The starting design was a 123-residue nanobody modelled against Altered inheritance of mitochondria protein 1 from Hypocreales. Nothing was measured in the lab: every structure was computed, and every effect was judged by prediction.

Target sequence: MLSAIYRPRTLLLTRRAPIPPPRRPYTAPPRPQPSPPETPSMSPAEESIAERLRRVLHPTELLVRDVSGGCGSMYAIDIASPAFRGASILKQQRMVNAALGDVMRGWHGLQLNTRVSE

Starting nanobody: QVQLVESGGGLVQAGGSLRLSCAASGETDDIVTMAWFRQAPGKEREFVAAVFRDEDTEYADSVKGRFTISRDNAKNTVFLQMNSLKPEDTAVYYCAASMDYPGVEYPEYYDYWGQGTQVTVSS

Predicted starting complex, target first:
Amino acid sequence: MLSAIYRPRTLLLTRRAPIPPPRRPYTAPPRPQPSPPETPSMSPAEESIAERLRRVLHPTELLVRDVSGGCGSMYAIDIASPAFRGASILKQQRMVNAALGDVMRGWHGLQLNTRVSE
Amino acid sequence: QVQLVESGGGLVQAGGSLRLSCAASGETDDIVTMAWFRQAPGKEREFVAAVFRDEDTEYADSVKGRFTISRDNAKNTVFLQMNSLKPEDTAVYYCAASMDYPGVEYPEYYDYWGQGTQVTVSS
């Protein structure tokens, strides 16, 4: 009775999950908003990681953050680099992992976003 | 939840060839890297070659140009064609799979391992 008024039949009960769109390609999530102040309270470990990535990949944008509550075992990295031009998302991830090298040893997780920059 | 089974090892004379196979079964959809490692007696396990989900490949410098990794996507099977074998290639060869870390050459980032297959290259 109720549903008849709003979405009768197409309706198919309207609350049905829509037909899913085609799979999205891997894309970076929205870029993190800039921090309000220039107070990049990076730990020595975060800075060491960032310095290595800057040296190898020459990124135009880079964020490194320990997301393990300070344990140094899980990191989130958002990186944009012209070095990624022409590379698939998987290859970009491989390039980051190669640049990190032995620094990654002992990590239990990595949240990695890569994209091409100019 | 993934099993890896290697085959194709054996004894071969220097300059010869062998082809290793690694069949993956189980919940294979999340594998991002399949790789070969090897371990000679008294040495650390070392990276040999990898193939990734996008079918790109990587090789250790010591085998580049002699070894070719390939995959059969329909069967989740990875092959290592080893040509121009040298006595230094004598080792147990292990197949490994990683779910999360494409391109890493360190064994601790691989979630699943086979039992290994012996390759012996005689002079």

Residues are numbered sequentially along each chain, without an antibody numbering scheme. The nanobody sat on a largely helical, basic face of the target. In CDR2, F52 packed on target R94, D56 and E58 formed salt bridges with it, and D54 met target S88 and L90. In CDR3, Y101, P102 and V104 covered target L90, R94, N97 and M104, while Y106, E108 and Y109 gathered around target R105. Each mutant was compared with the template, the best design up to that point.

## R53K/Y101F

Predicted affinity was lower for R53K/Y101F. In the template, R53 of CDR2 grazed target L90 and Y101 of CDR3 packed on target M104. The mutant could not be placed reliably, and these contacts do not explain why such conservative changes were costly.

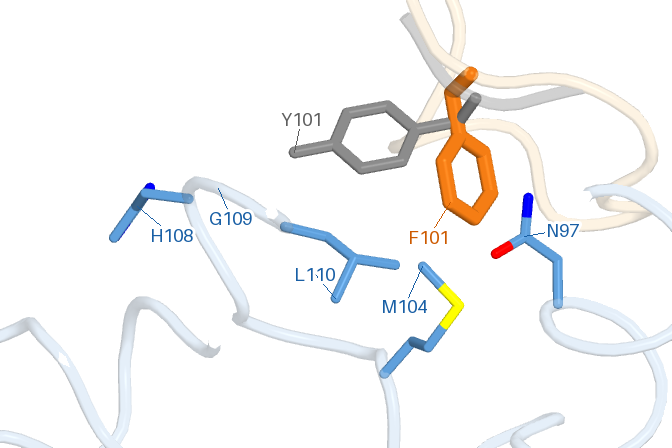
Y101F overlaid on the template pose near target N97, M104 and L110, with the old side chain gray, the new one orange and target residues blue. These views use one predicted model apiece and draw its polar contacts as dashes; only those that persist from model to model count as bonds in the text.

## G103A

G103A in CDR3 made predicted binding much weaker. The glycine had only brushed target R94, yet adding a methyl group left the binding mode uncertain. The loop may need glycine's backbone freedom or lack room for a side chain.

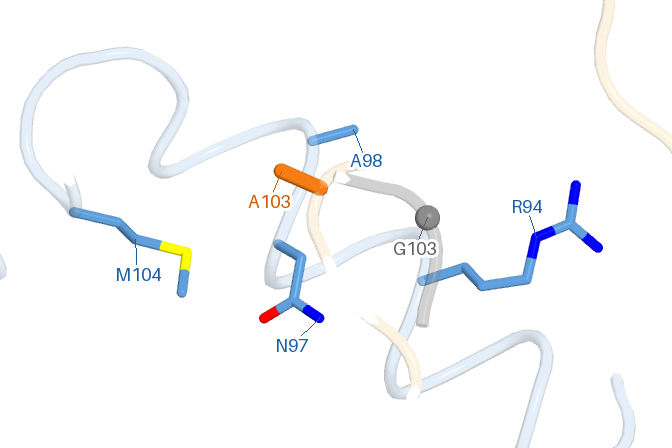
G103A overlaid on the template pose, with target R94, N97 and M104.

## F52V/E108Q

With F52V/E108Q, predicted affinity decreased sharply. The changes removed the CDR2 ring that lay against target R94 and the CDR3 charge that paired with target R105. No dependable pose emerged, and the cost could not be assigned to either change.

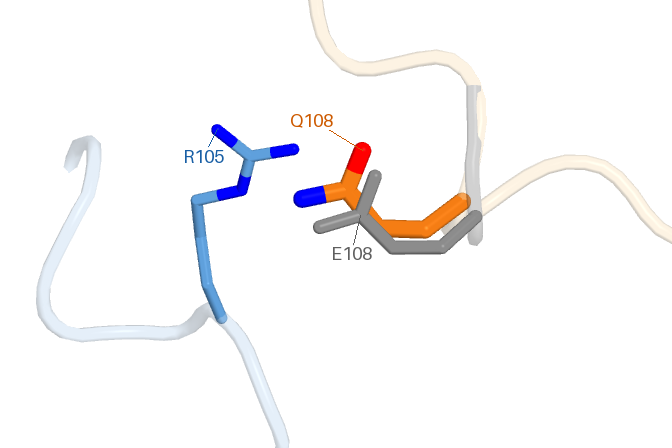
E108Q overlaid on the template pose beside target R105.

## V104T

Predicted affinity was higher for V104T in CDR3. Valine had packed on target N97 and M104, whereas threonine retained N97 in a shifted pose. Binder Y101 left target M104 to pack on target Q93 and N97, hydrogen bonding to the latter. Binder P102 lost its backbone hydrogen bond to target N97, and binder Y109 its packing on target R105. Threonine keeps valine's branched shape but adds a hydroxyl, which may suit the neighbouring asparagine. This mutant became the template.

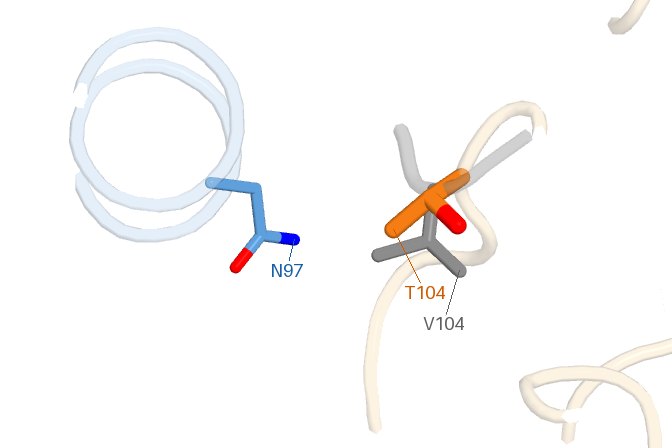
V104T beside target N97, with the previous binder overlaid on the new pose.

## E58A

E58A greatly weakened predicted binding. It deleted a CDR2 salt bridge to target R94, and the nanobody no longer found a well-defined position. Binder D56 was still present, so one carboxylate was apparently not enough at this arginine.

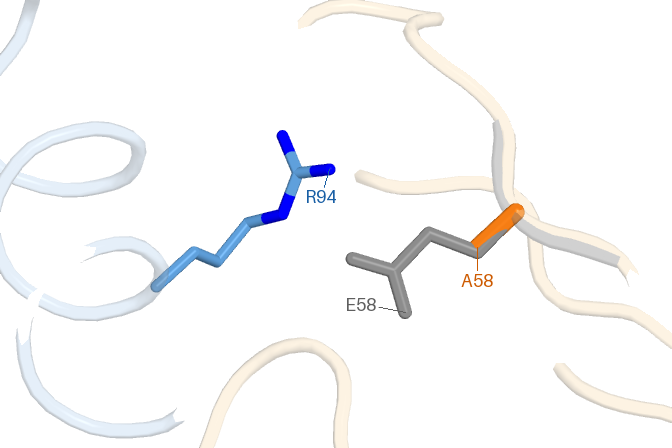
E58A overlaid on the template pose beside target R94.

## D100S/Y109R

The CDR3 pair D100S/Y109R had far lower predicted affinity. D100 had no consistent target contact, but Y109 had packed on target M104 and hydrogen bonded to its backbone. The mutant's placement was uncertain. Losing an acid and gaining an arginine probably suited this basic surface poorly, although neither change was tested alone.

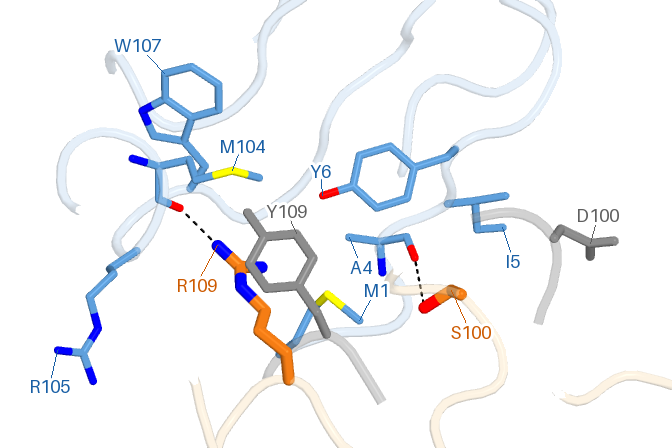
D100S/Y109R, with target residues including M104, R105 and W107.

## Y101L/P102H

Predicted binding was much weaker after Y101L/P102H. Y101 had packed on target Q93, N97, L110 and L112 and hydrogen bonded to N97, while P102 had rested on target L90, Q93 and R94. No reliable complex was obtained. Leucine cannot make that side-chain hydrogen bond, and histidine lacks proline's backbone constraint, so either could have contributed.

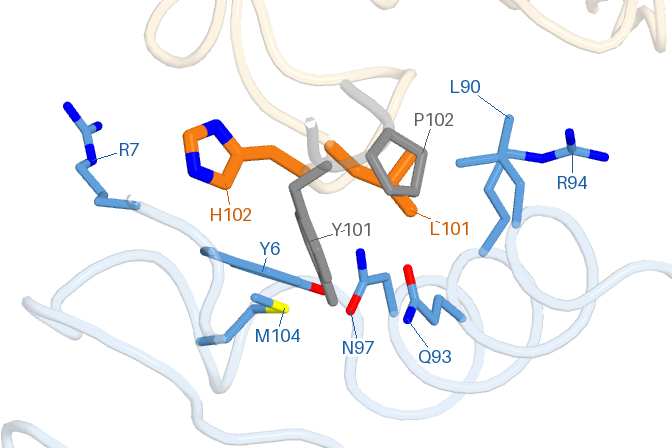
Y101L/P102H, with target residues including L90, Q93, R94 and N97.

## Y101T

On its own, Y101T caused a large decrease in predicted affinity. In place of tyrosine's broad packing and hydrogen bond, threonine only skimmed target N97 and L110. The pose shifted, restoring the backbone hydrogen bond from binder P102 to target N97 but breaking the salt bridge between binder E58 and target R94. That distant loss may have mattered as much as the local one.

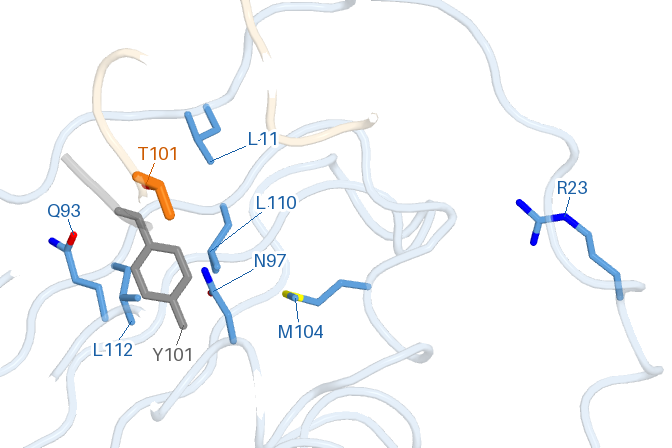
Y101T, with target residues including Q93, N97, L110 and L112.

## P102L/D111E

P102L/D111E, both in CDR3, lowered predicted affinity substantially and left the pose unresolved. P102 had sat against target L90, Q93 and R94, whereas D111 had no lasting contact. Losing the compact, rigid proline is the likelier cause, though the pairing prevents a firm assignment.

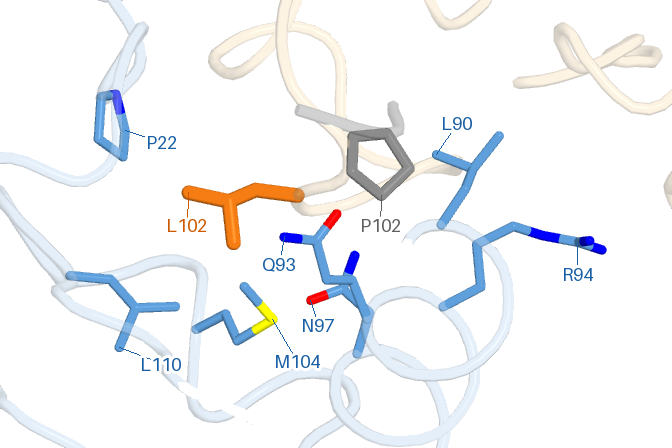
P102L overlaid on the template pose, with target L90, Q93 and R94.

## T104Y

For T104Y, predicted binding was far weaker. Threonine had packed on target N97, and the tyrosine mutant had no trustworthy placement. A site that accepted valine and threonine may be too confined for an aromatic ring.

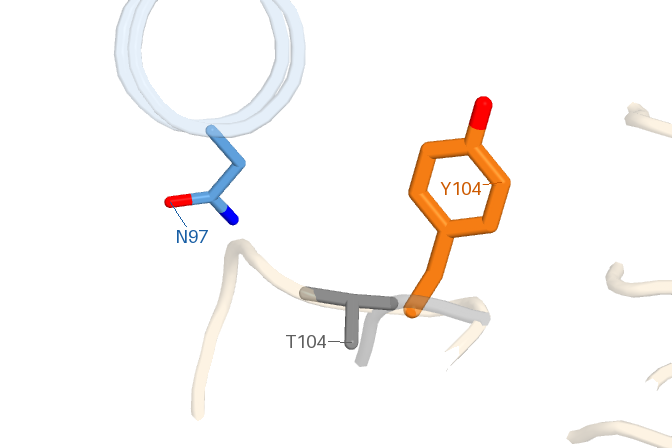
T104Y overlaid on the template pose beside target N97.

## E27D/F52Q

Predicted affinity decreased steeply with E27D/F52Q. E27 in CDR1 made no persistent contact, while F52 had packed on target R94. The mutant did not settle into a clear pose. An aromatic face complements arginine well, and its loss, shared with the earlier F52V mutant, is a plausible cause.

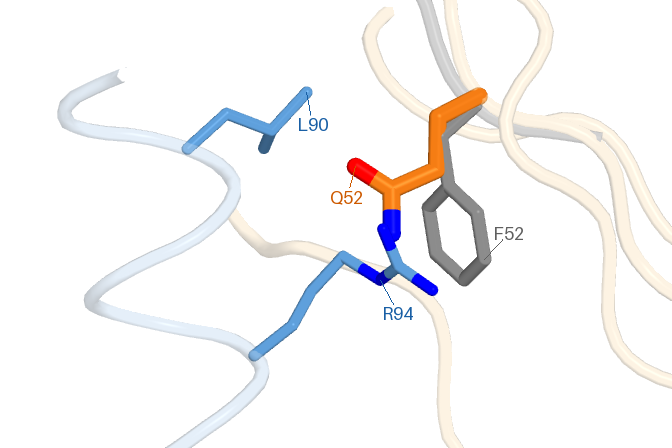
F52Q overlaid on the template pose, with target L90 and R94.

## R53S/Y110F

R53S/Y110F gave much lower predicted affinity and no reliable binding mode. R53 had made only glancing contact with target L90, and binder Y110 in CDR3 had no stable contact at all. The contacts do not explain the result, though either residue might support the loops.

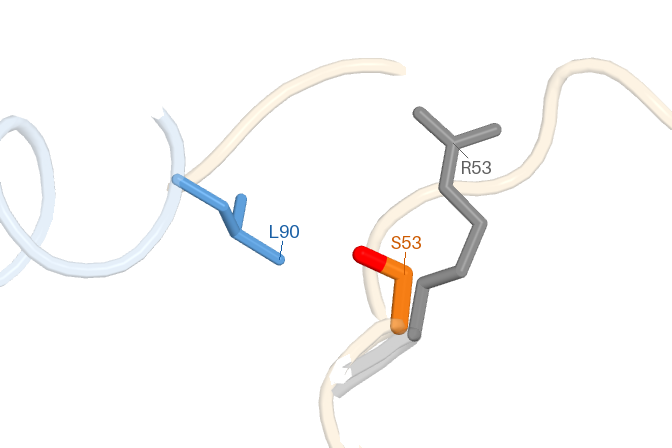
R53S overlaid on the template pose beside target L90.

## D56S/Y101I

Combining D56S with Y101I made predicted binding markedly weaker. In this template, D56 formed salt bridges with target K91 and R94, and Y101 packed around target N97 and hydrogen bonded to it. Serine lacks the charge and isoleucine the hydroxyl, so both loops were affected at once, and the pose became indeterminate.

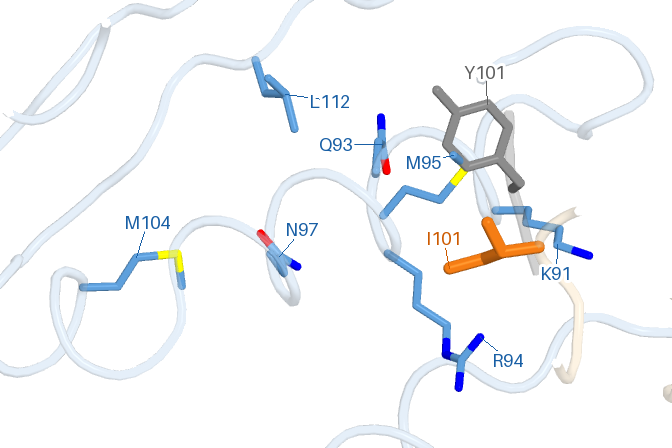
Y101I, with target residues including Q93, N97 and L112.

## Y106D

Y106D in CDR3 brought a large decrease in predicted affinity. Tyrosine had packed on target G101, D102 and R105 and hydrogen bonded to the D102 backbone. The mutant could not be positioned with confidence. Although an acid might pair with target R105, aspartate offers little packing surface and may be repelled by target D102.

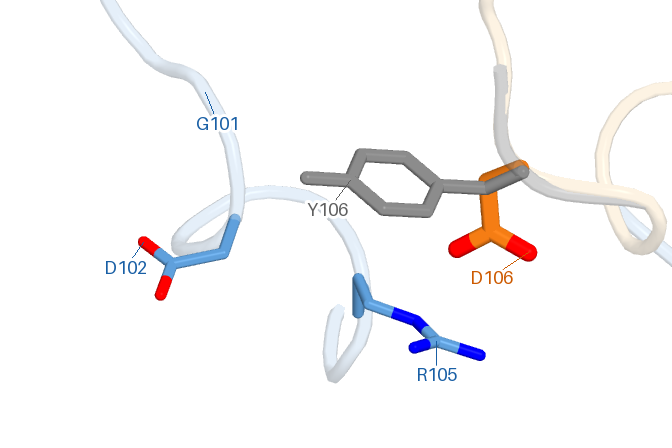
Y106D overlaid on the template pose, with target G101, D102 and R105.

## Y101A/E108Q

Predicted affinity was much higher for Y101A/E108Q. Alanine gave up tyrosine's packing and hydrogen bond, only brushing target Q93. Q108 exchanged the salt bridge with target R105 for hydrogen bonds to the backbone of target M104, R105 and W107. As the pose shifted, binder V32 in CDR1 gained packing on target L90 and binder Y109 on target G109, while binder Y106 left target D102.

Unlike glutamate, glutamine can donate hydrogen bonds to backbone carbonyls at the end of a helix, and alanine may have allowed it to get there. Neither change can take sole credit: E108Q had fared poorly alongside F52V, and Y101T showed that a smaller side chain was not sufficient. Both changes passed into the template.

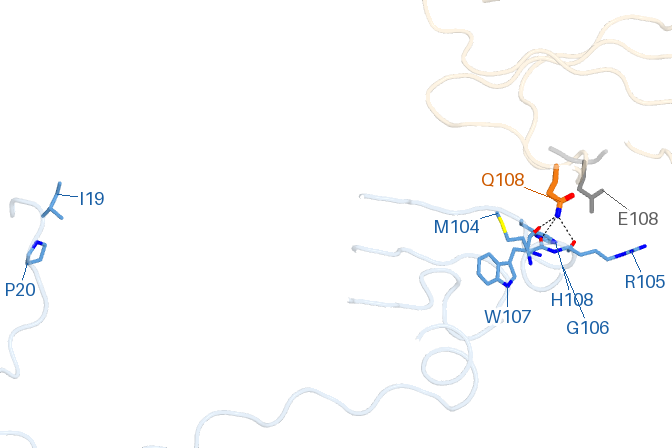
E108Q, with target residues including M104, R105, G106 and W107.

## P102K/Y106E

P102K/Y106E sharply weakened predicted binding. P102 had packed on target L90, Q93 and R94, and Y106 on target M104 and R105. In a different pose, the lysine merely grazed target N97 and M104, and the glutamate scarcely reached target R105. Flexible, charged side chains appeared to be poor replacements for these rings.

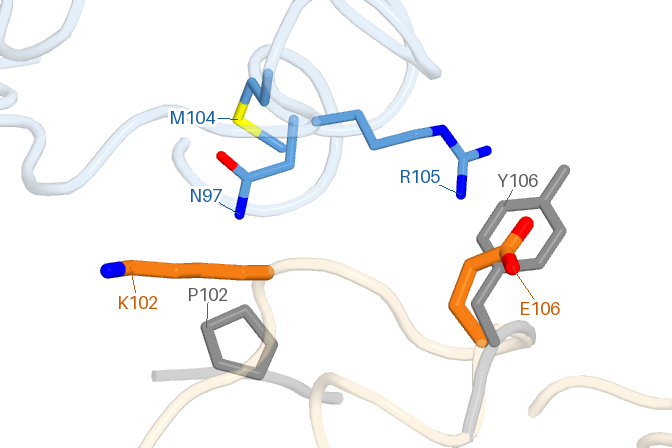
P102K/Y106E near target N97, M104 and R105, with the previous binder overlaid on the new pose.

## T104N/Y109L

With T104N/Y109L, predicted affinity was far lower and the pose uncertain. T104 had packed on target N97 and M104, while Y109 had packed on target M104 and G109 and hydrogen bonded to the M104 backbone. Asparagine lacks threonine's branching next to the backbone, and leucine lacks the ring and hydroxyl, so either may have loosened the fit.

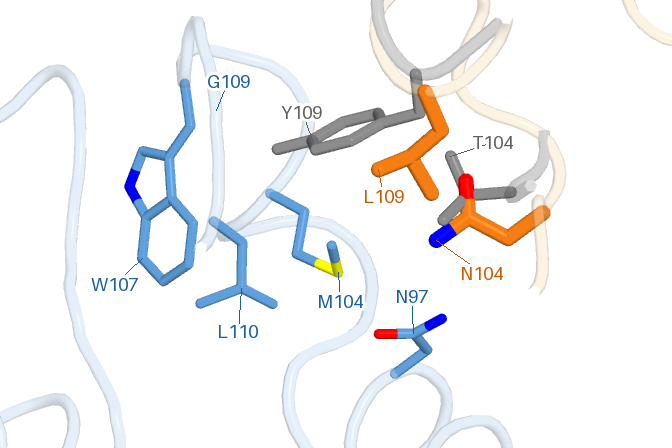
T104N/Y109L overlaid on the template pose, with target N97, M104 and G109.

## The resulting design and the target's preferences

The best design carried Y101A/V104T/E108Q. Its predicted affinity was much higher than that of the starting nanobody, although the modelled interface was only moderately confident.

Final nanobody: QVQLVESGGGLVQAGGSLRLSCAASGETDDIVTMAWFRQAPGKEREFVAAVFRDEDTEYADSVKGRFTISRDNAKNTVFLQMNSLKPEDTAVYYCAASMDAPGTEYPQYYDYWGQGTQVTVSS

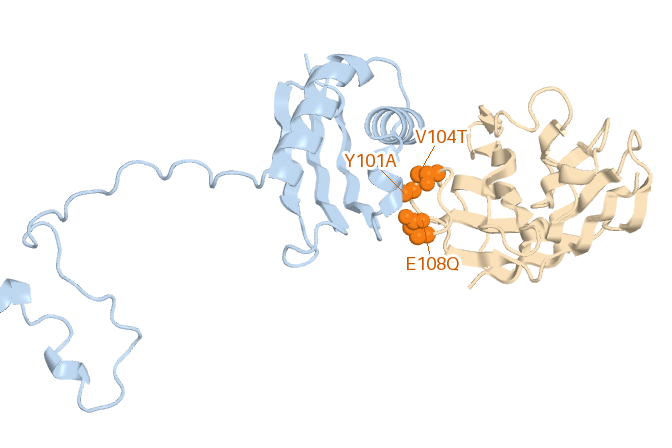
The final complex, with the target pale blue, the binder pale orange and the side chains of Y101A/V104T/E108Q as orange spheres.

The predictions favored an acidic and aromatic CDR2 against target K91 and R94, with carboxylates at binder positions 56 and 58 and phenylalanine at 52. Of these, only E58 was tested alone. Binder V32, D54 and P102 covered target L90. In CDR3, the preferred arrangement was proline at 102, glycine at 103 and a small, branched, polar threonine at 104 beside target N97. Around target M104 and R105, the predictions favored tyrosines at binder positions 106 and 109, and a backbone-binding glutamine at 108 when paired with alanine at 101.

On this computed evidence, the changes to avoid were removing the acids facing target R94, adding bulk at binder positions 103 or 104, and replacing the rings at 52, 102, 106 or 109, with the caveat that many were tested only in pairs. Binder position 101 appeared to depend on context and is best varied together with 108.